User: A methionine on one helix of the target, a DUF1844 domain-containing protein, lies against a tryptophan and an isoleucine of this antibody Fv.

Target: MSDDFLGDELDGSGHADGDSTALSEAQAALDDARRRIAEAPAQVVVVNHVMGLYELAAIHLSSTPPKLTEASLAIDAMAAIVERLGERLGEHTETMRDALGNIQMVFVALQSKQG

Starting binder: VH: EVQLVESGGGLVQPGGSLRLSCAASGFLFQLFKMNWVRQAPGKGLEWVGEIKTQRSGFTTHYAESVKGRFTISRDDSKNSLYLQMNSLKTEDTAVYYCARQRIVFKSGGGWAQTVDPWGQGTTVTVSS VL: DIVMTQTPLSLSVTPGQPASISCKSSQSLYDSLFGTLLNWVLQKPGQSPQRLIYEVSNRASGVPDRFSGSGSGTDFTLKISRVEAEDVGVYYCMQLLSLITFGQGTKLEIK

How should I read the comparisons?

Advisor: Every structure is computed, and every binding outcome is inferred from those structures without measurement. Each mutant is compared with the parent sequence, the best design so far. Binder residues are marked heavy or light, and numbering runs sequentially along each chain.

User: Classify the effect on binding of histidine in place of heavy Val104 together with lysine in place of light Ser32.

Advisor: Predicted binding decreases. Light Ser32 hydrogen-bonds to target Glu91 and His92, while heavy Val104 has no consistent contact. The mutant cannot be placed reliably, and neither substitution can be blamed alone.

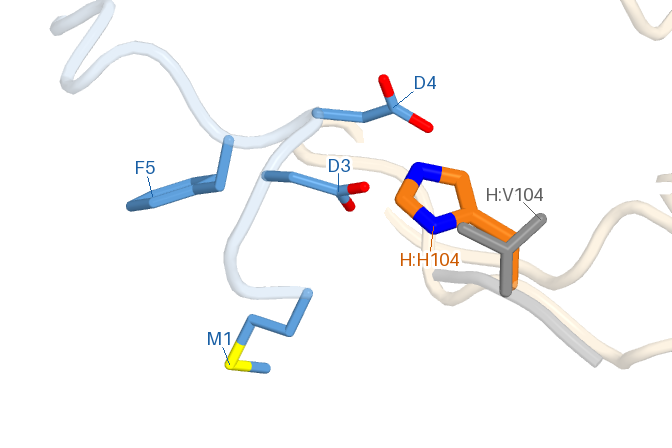
Histidine (orange) in place of heavy Val104 (gray), with target Met1, Asp3, Asp4 and Phe5 (blue). These views use one predicted model apiece and draw its polar contacts as dashes; some don't hold up in repeat predictions, and the text doesn't count them.

User: Does histidine in place of light Ser32 make a stronger binder, a weaker one, or no change?

Advisor: A weaker binder is predicted. The ring may be too bulky where serine's hydroxyl meets target Glu91 and His92, though the mutant's pose is too uncertain to confirm this.

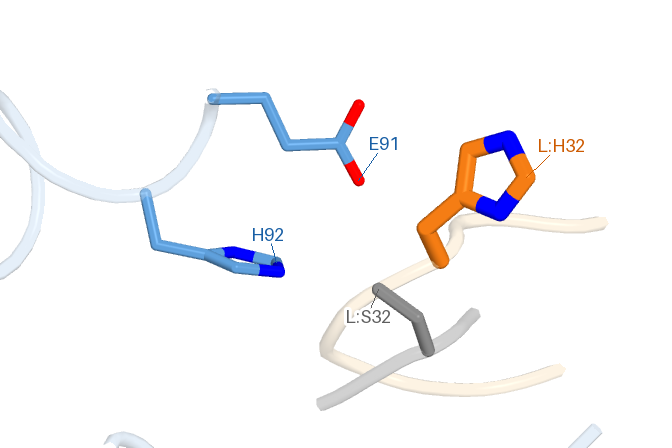
Histidine in place of light Ser32, with target Glu91 and His92.

User: Imagine alanine in place of heavy Leu31. How does affinity compare?

Advisor: Expected affinity is lower. Leucine rests against target Ile103 and Val106, and its backbone hydrogen-bonds to Asn102. Alanine could keep that bond, so lost hydrophobic bulk is the likelier cause, but no dependable pose emerges.

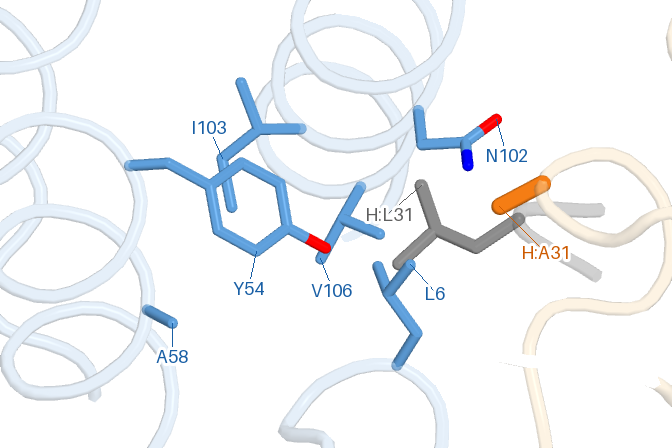
Alanine in place of heavy Leu31, with target Ala58, Asn102, Ile103 and Val106.

User: Identify the impact of leucine in place of heavy Phe105.

Advisor: Computed binding strength increases, and the substitution enters the parent sequence. Phenylalanine touches target Leu6, whereas leucine has no lasting partner. Elsewhere, heavy Leu31 gains contact with target Ala58, so the benefit may be indirect.

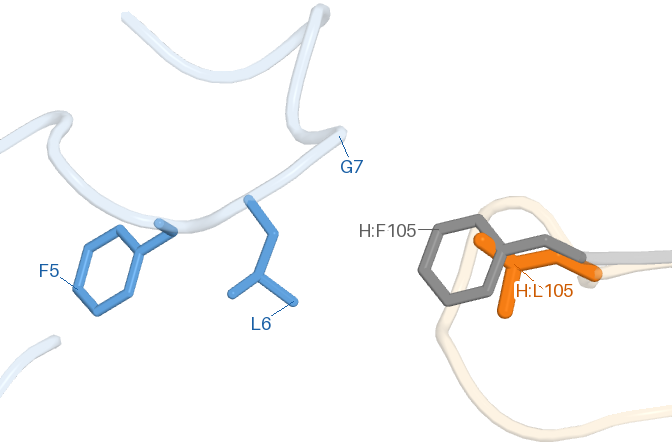
Leucine in place of heavy Phe105, with target Phe5, Leu6 and Gly7.

User: Predict how threonine in place of heavy Trp111 affects complex formation.

Advisor: It is predicted to be strongly disfavored. This CDR-H3 tryptophan covers target Asn48, Met51, Gly52 and Glu55 and hydrogen-bonds to the Asn48 backbone. The mutant has no trustworthy pose, but threonine probably cannot span that helical surface.

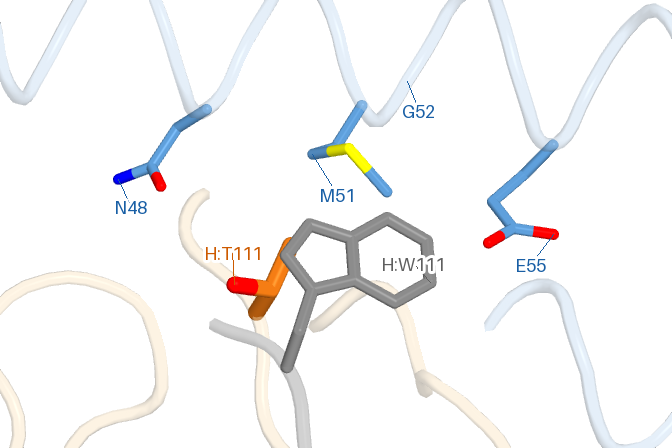
Threonine in place of heavy Trp111, with target Asn48, Met51, Gly52 and Glu55.

User: Is binding increased, decreased or unchanged with aspartate in place of light Ser32?

Advisor: Decreased, by prediction. In the parent sequence, serine hydrogen-bonds to target Glu91. Aspartate bonds to target His92 and touches Val44, but puts negative charge near Glu91. The binder shifts, gaining light-chain contacts with target Met51 and His92 while losing heavy-chain contacts with Ala58 and Leu110. Repulsion may contribute, although histidine's result suggests a broader preference for something small and neutral.

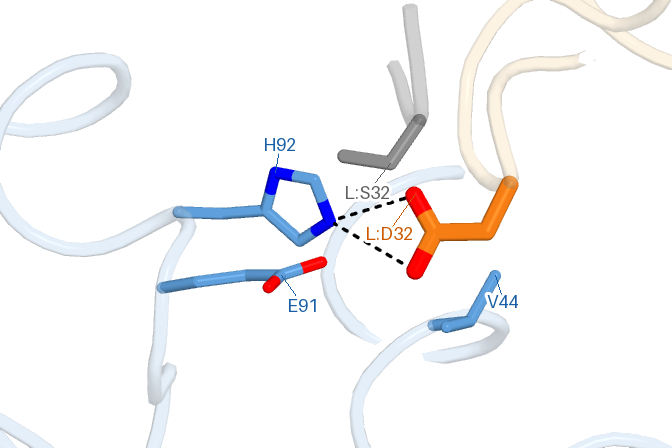
Aspartate in place of light Ser32, with target Val44, Glu91 and His92.

User: Sort histidine in place of heavy Arg55: stronger, weaker or no change?

Advisor: A much stronger binder is predicted, and it becomes the parent sequence. Arginine, in CDR-H2, hydrogen-bonds to the backbone of target Arg97 and lies along Gly101, Asn102 and Met105. Histidine sits against target Asp98, Gly101 and Asn102, and heavy Thr53 gains a hydrogen bond to Asn102. The compact ring plausibly suits the space that glycine leaves on the helix.

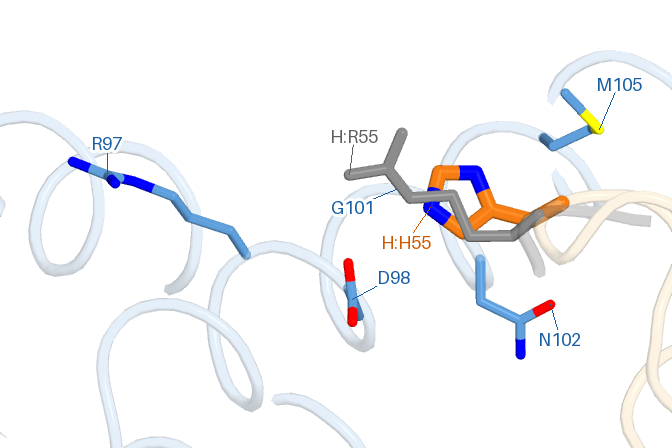
Histidine in place of heavy Arg55, with target Arg97, Asp98, Gly101, Asn102 and Met105.

User: Suppose a mutant has phenylalanine in place of heavy Leu105 and aspartate in place of light Leu37. How does affinity compare?

Advisor: Modelled affinity is comparable, so neither is kept. Neither position touches the target consistently before or after, though light Leu33 gains contact with target Thr95. The contacts do not explain why restoring phenylalanine carries no net cost here.

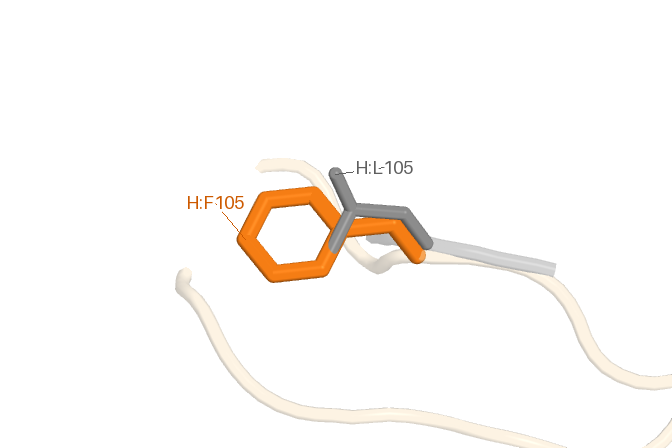
Phenylalanine in place of heavy Leu105, with no target residue near enough to draw.

User: What is the impact of methionine in place of heavy Gln30 plus tryptophan in place of light Phe34?

Advisor: Predicted binding strength increases, and both carry forward. Methionine keeps glutamine's contact with target Val106 and adds Ala109. Tryptophan grazes target Met51 and Thr95, where phenylalanine has no stable contact, while heavy Leu31 loses target Ile103. Extra nonpolar contact may help, but either substitution could be responsible.

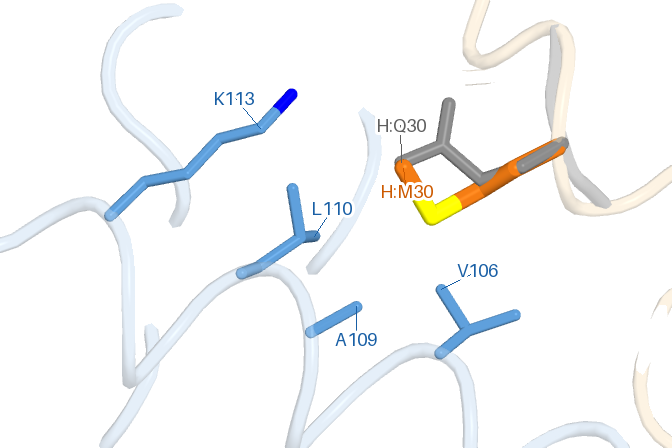
Methionine in place of heavy Gln30, with target Val106, Ala109, Leu110 and Lys113.

User: What happens to complex formation with proline in place of heavy Leu28?

Advisor: It is predicted to be disfavored. Leucine, in CDR-H1, bridges target Leu61, Ser62, Val106 and Leu110, whereas proline reaches only Ser62. Heavy Leu31 picks up target Ile103 and Val106, apparently too little to repay the lost hydrophobic packing.

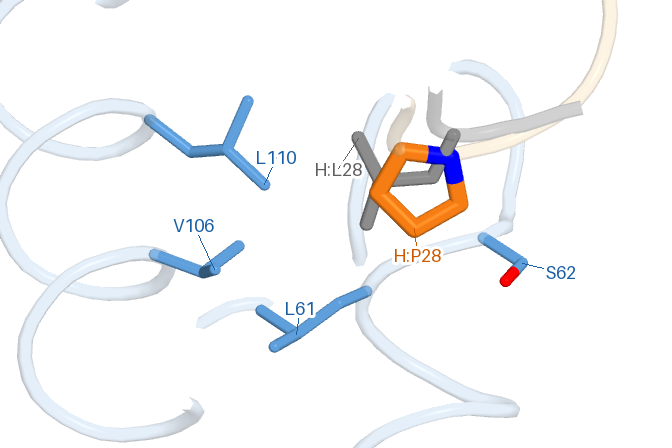
Proline in place of heavy Leu28, with target Leu61, Ser62, Val106 and Leu110.

User: Classify the effect of lysine in place of light Leu33.

Advisor: Computed binding decreases sharply. Leucine rests on target Thr95, while lysine only brushes Glu91, His92 and Thr95. Light Ser32 loses its hydrogen bond to target His92, and gains elsewhere, including a bond from heavy His55 to the target Asp98 backbone, do not compensate. Lysine's charge may lose water without finding a firm partner.

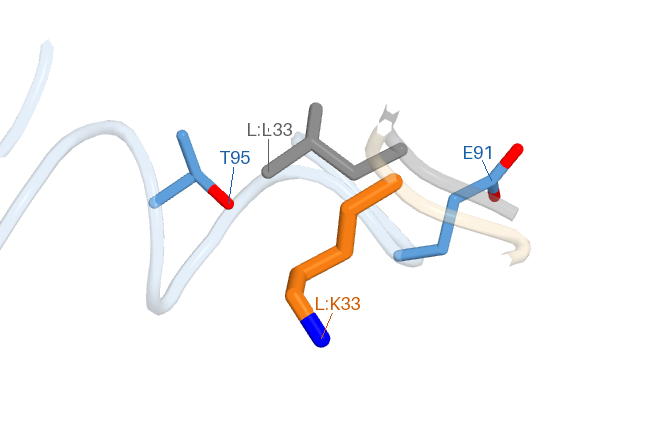
Lysine in place of light Leu33, with target Glu91 and Thr95 and the earlier binder overlaid on the new pose.

User: Where does phenylalanine in place of light Leu33 fall: stronger, weaker or no change?

Advisor: Essentially no change is predicted, so leucine stays. The ring keeps target Thr95 and adds Val47, Met51, His92 and Met96, but light Ser32 again loses its bond to His92. Broader packing may simply offset that loss.

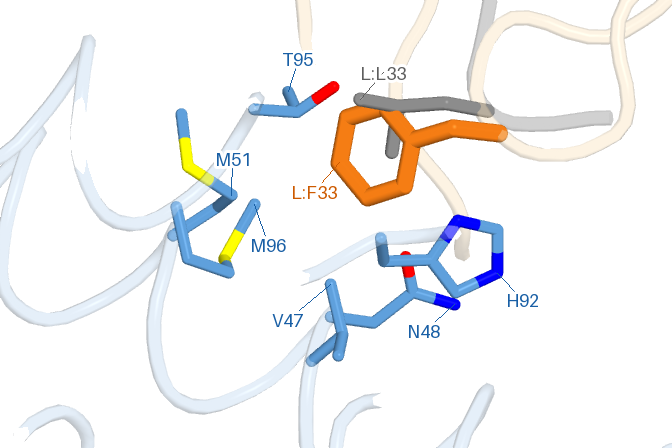
Phenylalanine in place of light Leu33, with target Val47, Met51, His92, Thr95 and Met96.

User: Imagine leucine in place of heavy Gln54. How does affinity compare with the parent sequence?

Advisor: Expected affinity is lower. Both side chains lean on target Met105, so the contacts leave this result unexplained.

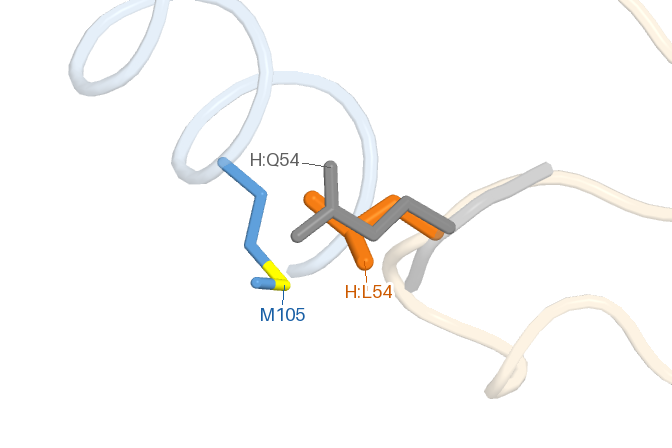
Leucine in place of heavy Gln54, with target Met105.

User: Identify the impact of glutamine in place of heavy Met30 with arginine in place of heavy His55.

Advisor: Modelled binding strength falls steeply. Glutamine gives up target Ala109, arginine gives up Asp98, and heavy Thr53 loses its hydrogen bond to target Asn102. The earlier single substitution at heavy position 55 suggests that losing histidine matters, while methionine's share remains unknown.

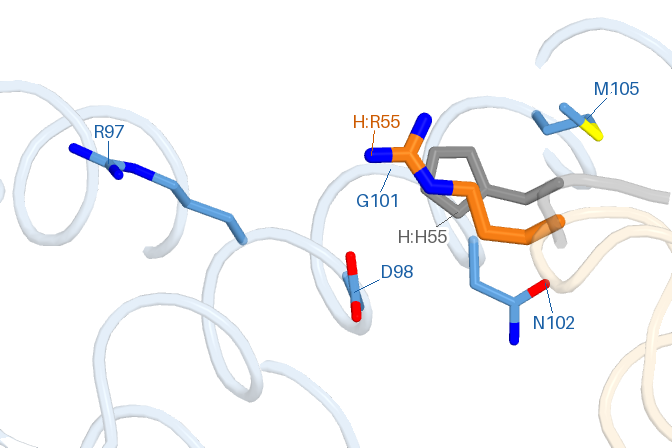
Arginine in place of heavy His55, with target Asp98, Gly101 and Asn102.

User: Predict complex formation with asparagine in place of heavy Thr53 and phenylalanine in place of heavy Trp111.

Advisor: It is expected to be heavily disfavored. Asparagine keeps the hydrogen bond to target Asn102 but loses threonine's packing there. Phenylalanine still touches target Asn48 and Met51 but loses Gly52, Glu55 and the backbone bond. The binder also shifts, parting heavy Leu31 from target Ala58 and breaking light Ser32's bond to target His92. Either substitution may contribute.

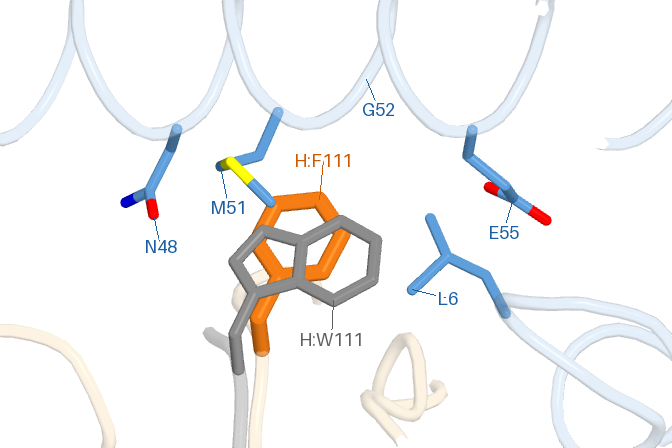
Phenylalanine in place of heavy Trp111, with target Asn48, Met51, Gly52 and Glu55.

User: Is binding increased, decreased or unchanged with arginine in place of heavy Trp111?

Advisor: Greatly decreased, by prediction. Arginine keeps the bond to the target Asn48 backbone, bonds to its side chain too, and touches Met51, yet no longer covers Gly52 or Glu55. Hydrogen bonds apparently cannot replace tryptophan's broad, flat ring.

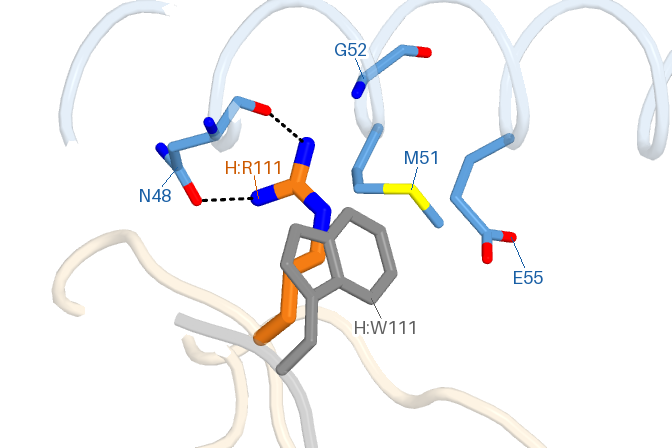
Arginine in place of heavy Trp111, with target Asn48, Met51, Gly52 and Glu55.

User: Which design ranks highest overall?

Advisor: The one with heavy Met30, His55 and Leu105 and light Trp34. It is predicted to bind far better than the start, with a confidently modelled interface.

Its sequence: VH: EVQLVESGGGLVQPGGSLRLSCAASGFLFMLFKMNWVRQAPGKGLEWVGEIKTQHSGFTTHYAESVKGRFTISRDDSKNSLYLQMNSLKTEDTAVYYCARQRIVLKSGGGWAQTVDPWGQGTTVTVSS VL: DIVMTQTPLSLSVTPGQPASISCKSSQSLYDSLWGTLLNWVLQKPGQSPQRLIYEVSNRASGVPDRFSGSGSGTDFTLKISRVEAEDVGVYYCMQLLSLITFGQGTKLEIK

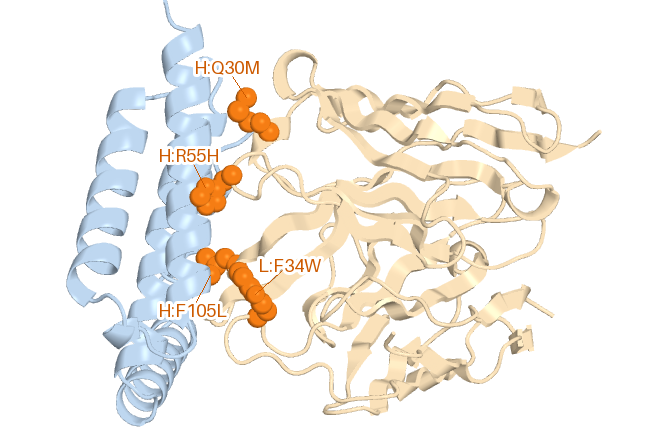
The whole final complex, with the target pale blue, the binder pale orange and side chains differing from the start as orange spheres.

User: What does this target want from a binder?

Advisor: The predictions favor tryptophan at heavy 111, covering target Met51 and Gly52 while bonding to the Asn48 backbone. They favor compact histidine at heavy 55 against target Gly101, with heavy Thr53 bonding to target Asn102. Leucines at heavy 28 and 31 suit the largely nonpolar surface around target Ala58, Leu61 and Val106. Light 32 does best as a small, neutral serine beside target Glu91 and His92, and light 33 as a hydrophobic residue near target Thr95.

Heavy Gln54 and Leu105 are preferred for less obvious reasons, and heavy Met30 and light Trp34 are supported only as a pair. The predictions argue against replacing heavy Trp111, shortening heavy Leu28 or Leu31, restoring arginine at heavy 55, or putting charge at light 32 or 33.